A phenylalanine, with a histidine and a tyrosine nearby on the same helix, formed an aromatic patch on our target, the tyrosine recombinase domain of a putative integrase from Pseudomonas phage Pf1. The binder was a helical miniprotein of 87 residues. All structures and outcomes were computed, so a model's judgement of the interface, and no experiment, settled each comparison.

The target sequence: VELTFLSLDQVARLLEECKASTNNHTYPVALLCLATGARWEEAESLTRGAVHGGKVHYHRIKNRQSRSVPIPDELERLIFKVGMPGSGRLFMSCRAAFRCAYQRCGFQTPGQMTHILRHTFASHYMMGGGDILTLQRILGHSSITMTMRYAHLSPEHLASAMS

The starting binder: SDSISRIVNRVGHDIYPDIIFFLTDDSPSSDKIEKEIEKLLKKLLKLADDVERLDPEEARRIRRIANRYRKAFKALKRRRRRRRRRR

The binder's first helix lay across the target's Leu8, Leu34 and Phe121, while its third ran from the target's Pro155 to the acidic Asp9 and Glu16. Each variant was built on the best design so far, the incumbent, and compared with it.

We began with p.Pro17Val + p.Arg68His. Pro17, in the first helix, rested on the target's Pro72, and Arg68, in the third, on its Met127. This variant scored far above the start and became the incumbent. Both new residues kept those partners, and the binder's Asn9 and Leu76 gained contacts. Valine restores a backbone NH that proline lacks and may have steadied the helix, though this pair alone could not assign the credit.

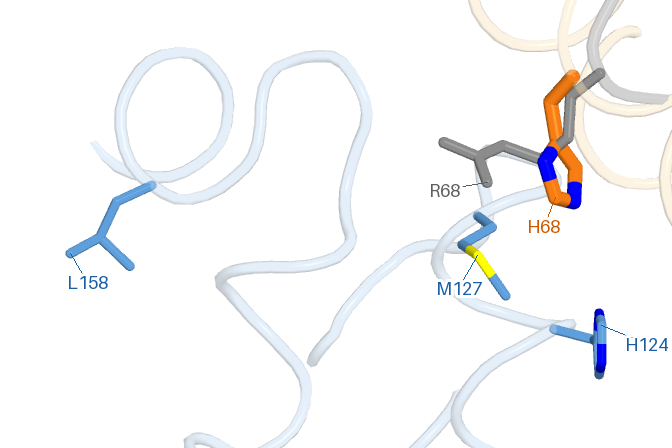
The edit p.Arg68His near the target's His124, Met127 and Leu158, with the old side chain gray, the new one orange and target residues blue. The close-ups each come from a single predicted structure, whose polar contacts are dashed; only those that persist from model to model count as bonds in the text.

Next came p.Asp26Leu, at a loop position with no lasting hold on the target. It scored level with the incumbent and was set aside. Leucine reached the target's Leu78, but the binder's Thr24 lost its hydrogen bond to the target's Tyr27 and traded Leu15 for Leu31, so gains and losses perhaps cancelled.

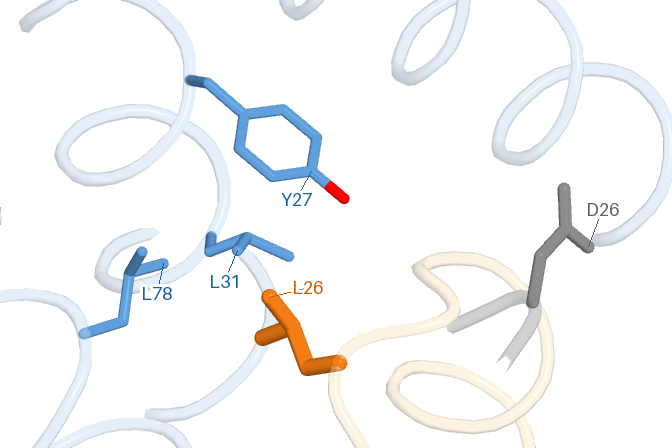
The edit p.Asp26Leu near the target's Tyr27, Leu31 and Leu78, with the old binder overlaid on the new pose.

In p.Glu57Arg + p.Ile65Thr, both in the third helix, Glu57 had no regular partner, while Ile65 covered the target's Gly128, Gly129 and Pro155. The pair underperformed in silico. Arg57 found no partner either. Thr65 hydrogen-bonded to the Gly128 backbone but let go of the other two residues, suggesting that nonpolar coverage was worth more here.

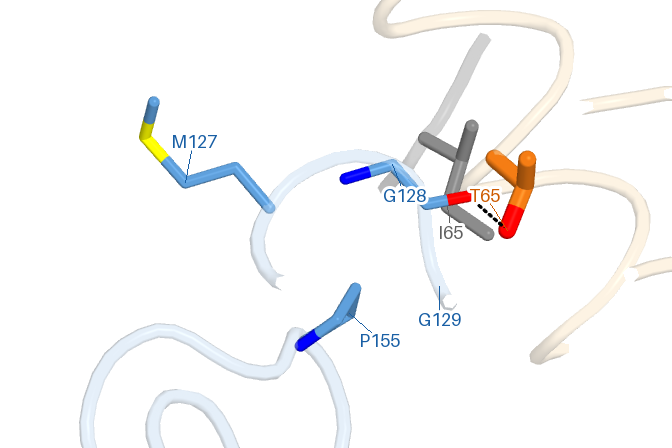
The edit p.Ile65Thr beside the target's Gly128, Gly129 and Pro155.

Then we had p.Tyr16Phe + p.Val17Arg. Tyr16 sat among the target's Leu8, Leu34, Phe121 and His124 and hydrogen-bonded to the Leu34 backbone, while Val17 met its Pro72. The result scored far below the incumbent. Phe16, lacking the hydroxyl, lost that bond and kept only Leu8 and His124; Arg17 still reached Pro72. The hydroxyl probably anchored the ring, although the new charge next door may also have hurt.

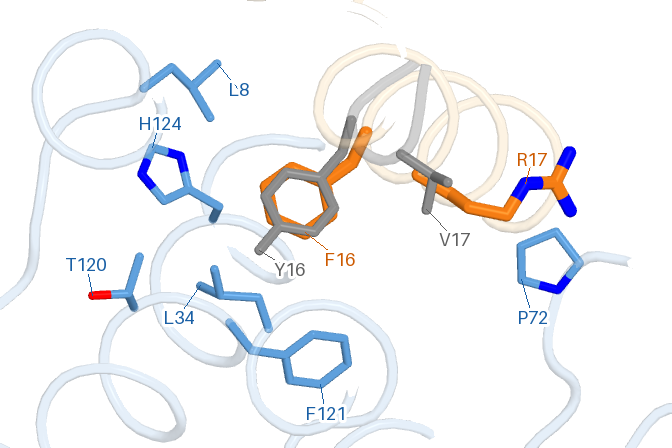
The edits p.Tyr16Phe + p.Val17Arg among the target's Leu8, Leu34, Pro72, Phe121 and His124.

The variant p.Ala72Thr + p.Leu76Asn changed the third helix, where Ala72 grazed the target's Leu8 and Leu76 leaned on Leu8 and Asp9. It scored below the incumbent. Both new residues only brushed Leu8, and the binder's Tyr16 and Ile19 lost it too. Polar groups likely made poor neighbours for this leucine.

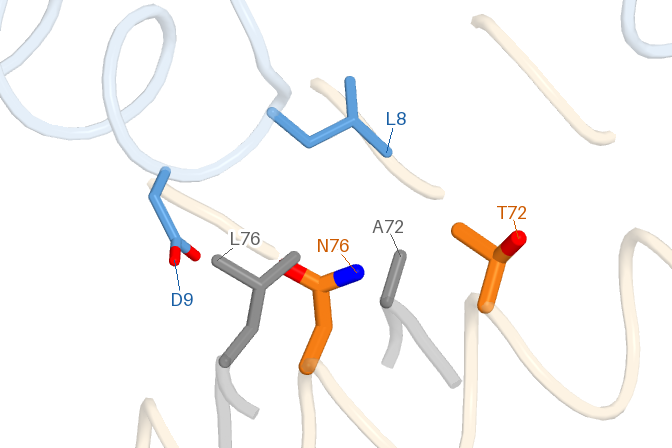
The edits p.Ala72Thr + p.Leu76Asn facing the target's Leu8 and Asp9.

With p.Asn9Ser + p.Arg61Val, we replaced a first-helix asparagine that hydrogen-bonded to the target's Tyr125 and touched Gly130, and a third-helix arginine lying against its Pro155 and Glu156. This variant outperformed the incumbent in silico and took its place. Ser9 skimmed Tyr125 and the loop from Gly129 to Asp131, while Val61 kept both of the arginine's partners. Smaller side chains may have fitted more easily, but the contacts offered no clear explanation.

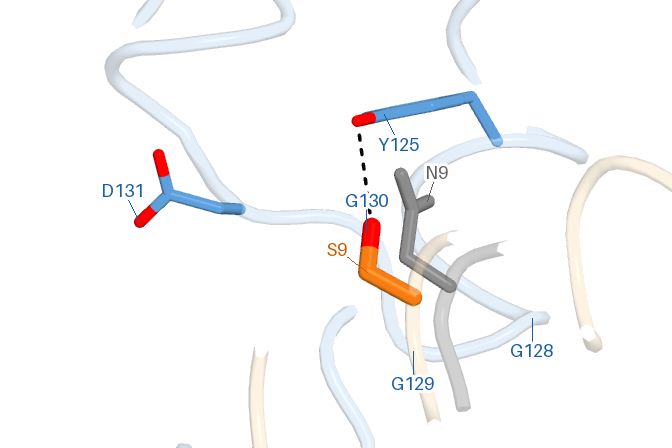
The edit p.Asn9Ser beside the target's Tyr125 and residues Gly128 to Asp131.

The single edit p.Ala75Val enlarged a third-helix residue that stood clear of the target. It scored on a par with the incumbent, which stayed. Valine only just reached the target's Asp9, and the binder's Tyr69 and Ala72 settled against Leu8, apparently to little benefit.

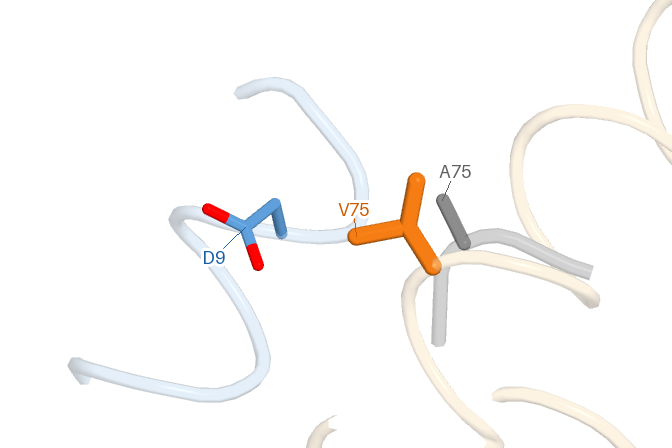
The edit p.Ala75Val near the target's Asp9.

For p.Ile20Met + p.Arg83Ile, the old Ile20 lightly touched the target's Leu8, Val11, Leu15 and Leu31, and Arg83, near the binder's end, formed a salt bridge with its Glu16. The variant underperformed in silico. Met20 pressed on Val11, and Ile83 stayed against Glu16 with no charge to offer it. The lost bridge was a plausible cause, though the methionine could have contributed.

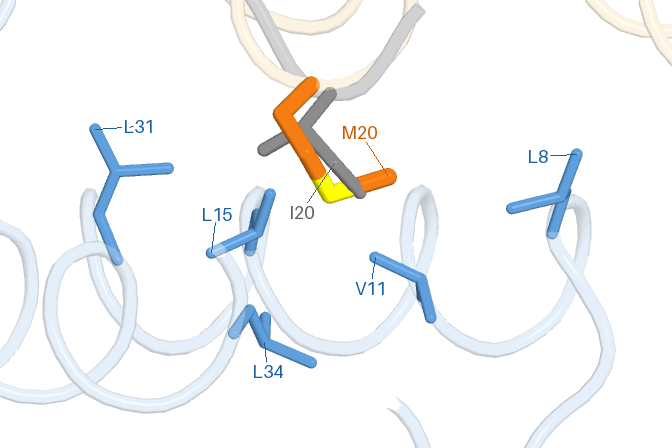
The edit p.Ile20Met among the target's Leu8, Val11, Leu15, Leu31 and Leu34.

We moved to p.Ile33Leu + p.Arg64Lys. Ile33, in the second helix, had no persistent target contact, and Arg64, in the third, lay along the target's Pro155 and Leu158. The two designs scored about alike, and the incumbent remained. Leu33 stayed off the target and Lys64 merely grazed Pro155, so the arginine's contacts seemed dispensable.

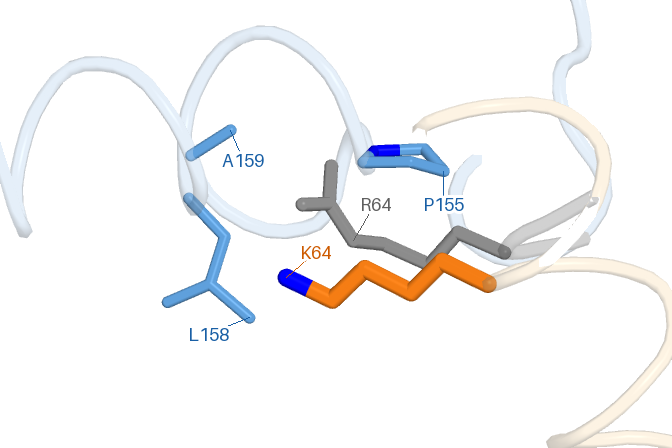
The edit p.Arg64Lys near the target's Pro155, Leu158 and Ala159.

In p.His13Leu + p.Leu76Lys, His13 of the first helix lay against the target's Phe121 and Tyr125, and Leu76 against its Leu8. This one underperformed in silico by a wide margin. Leu13 kept both aromatic partners, but Lys76 left the target, and the binder's Ile19 and Arg79 lost Leu8 and Ala12, respectively. As with asparagine, a polar residue at 76 may have loosened this patch, though losing the histidine ring could also have mattered.

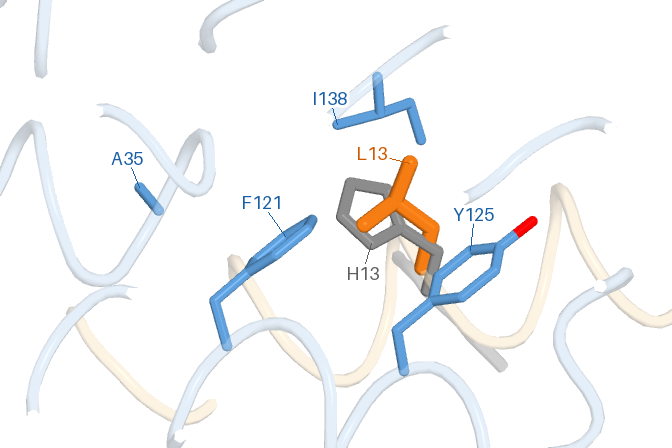
The edit p.His13Leu beside the target's Phe121 and Tyr125.

The pair p.Ile20Ala + p.Ile33Ala trimmed one isoleucine at the edge of the target's Leu8, Val11, Leu15 and Leu31, and another that was off the interface. It scored below the incumbent. Ala20 faintly touched just Val11 and Leu15, Ala33 remained uninvolved, and the binder's Phe21, Leu23 and Arg79 each lost a contact. A new salt bridge from its Asp25 to the target's Lys19 did not compensate. Removing bulk may have weakened the interface or the binder's own core.

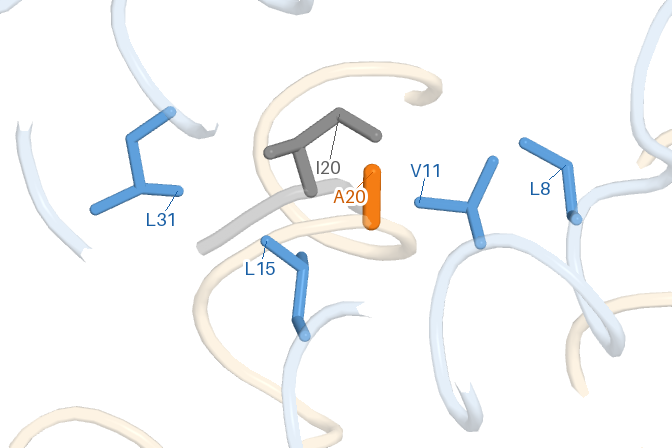
The edit p.Ile20Ala among the target's Leu8, Val11, Leu15 and Leu31.

Then came p.Val8Thr, at a first-helix valine in glancing contact with the target's Gly128. The incumbent outperformed it in silico. Threonine made the same faint contact, so the interface did not explain the drop.

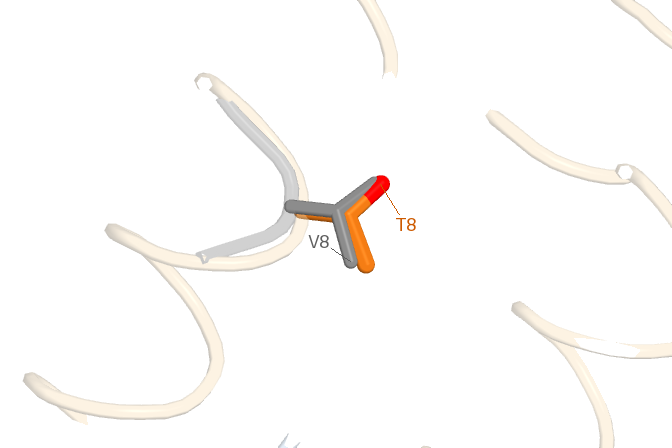
The edit p.Val8Thr, with no target residue close enough to be drawn.

In p.Arg79Leu + p.Arg83Tyr, Arg79 formed salt bridges with the target's Asp9 and Glu16 and rested on Ala12, while Arg83 also paired with Glu16. This variant scored far below the incumbent. Leu79 only brushed Ala12, Tyr83 only brushed Glu16, and the bridges were gone. That acidic face most likely needed positive partners.

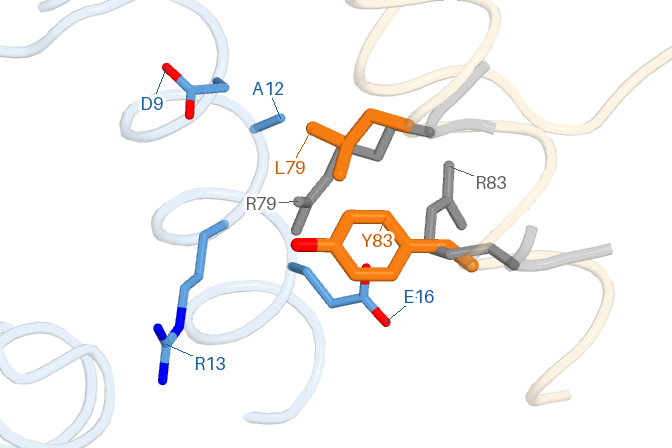
The edits p.Arg79Leu + p.Arg83Tyr opposite the target's Asp9, Ala12, Arg13 and Glu16.

The edit p.His68Arg returned the starting residue to a position where histidine lay against the target's Met127. It scored above the incumbent and replaced it. Arginine had the same partner, so the contacts left the gain unexplained, though its long chain may have suited methionine better. This also suggested that Val17 had driven the first variant's gain.

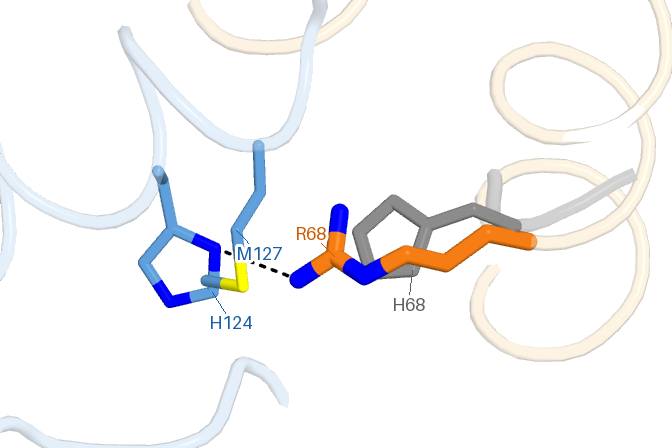
The edit p.His68Arg near the target's His124 and Met127.

On that background we tried p.Ile20Leu + p.Arg68Tyr, with Ile20 skimming the target's Val11, Leu15, Leu31 and Leu34, and Arg68 on its Met127. The variant underperformed in silico. Yet Leu20 nestled against Leu31, Leu34 and Ala35, and Tyr68 kept Met127 and added a hydrogen bond to His124. These richer contacts did not account for the loss, and either edit could have been responsible.

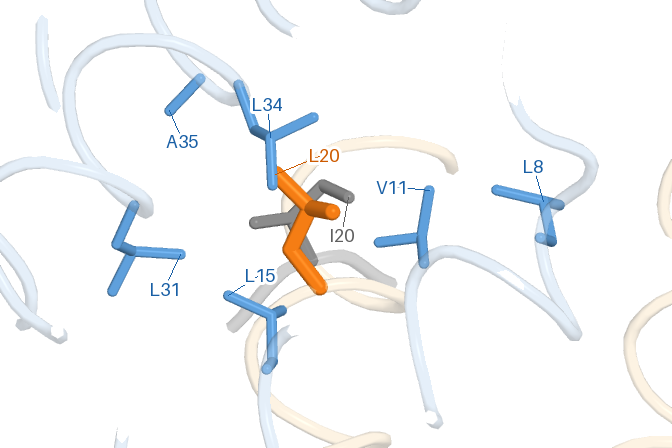
The edit p.Ile20Leu among the target's Val11, Leu15, Leu31, Leu34 and Ala35.

With p.Phe21Tyr + p.Arg79Ile, we changed a first-helix ring lying on the target's Glu74 and the arginine bridging its Asp9 and Glu16. This scored below the incumbent. Tyr21 kept Glu74, whereas Ile79 lost hold of the target, again pointing to the missing charge.

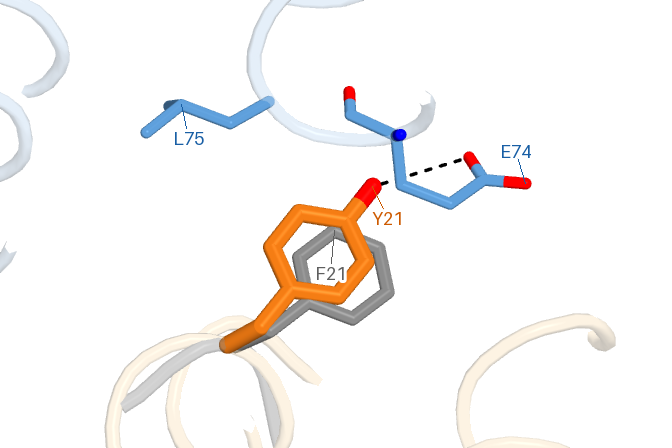
The edit p.Phe21Tyr beside the target's Glu74 and Leu75.

In p.Thr24Ser, the threonine closing the first helix touched the target's Tyr27 and Leu31 and hydrogen-bonded through its backbone to Lys19. The variant scored even with the incumbent and was not kept. Serine held on to Lys19 and Tyr27 and gave up Leu31, a loss perhaps offset by a hydrogen bond to Tyr27.

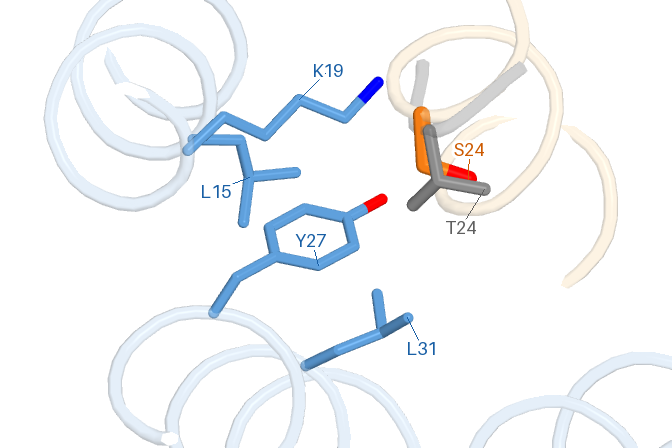
The edit p.Thr24Ser near the target's Leu15, Lys19, Tyr27 and Leu31.

The overall best design therefore carried p.Asn9Ser + p.Pro17Val + p.Arg61Val. It scored far above the start, with a confidently predicted interface in which its Ser9 hydrogen-bonded to the target's Tyr125.

Its sequence: SDSISRIVSRVGHDIYVDIIFFLTDDSPSSDKIEKEIEKLLKKLLKLADDVERLDPEEARVIRRIANRYRKAFKALKRRRRRRRRRR

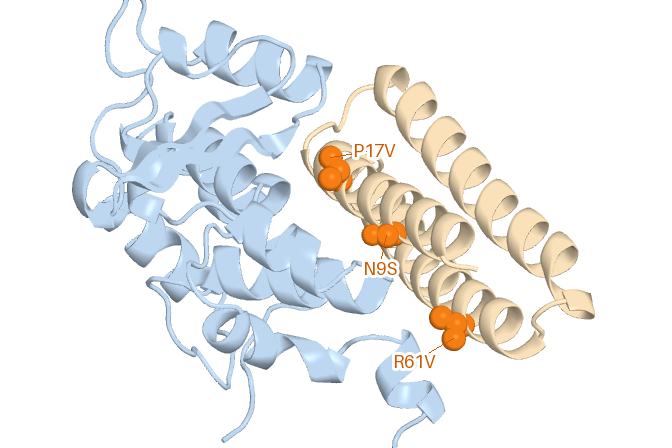
The final complex, with the target pale blue, the binder pale orange and side chains that differ from the start as orange spheres.

So what did this target want? Bearing in mind that many edits came in pairs, the predictions favored a binder with Tyr16 bonded to the target's Leu34 backbone, His13 against its aromatic patch, and Arg79 and Arg83 facing its acidic residues. They favored nonpolar side chains elsewhere: valine at 17 by the target's Pro72, Val61 and Ile65 over its Pro155, and Leu76 on its Leu8. The binder also fared best with a small serine at 9, isoleucine at 20, and arginine at 68 against the target's Met127, while positions 24, 26, 64 and 75 tolerated the changes tried.

The predictions argued against removing the binder's Tyr16 hydroxyl, neutralizing its arginines at 79 and 83, or putting polar residues at 8, 65 or 76. Extra contacts alone were no guarantee of a better predicted interface.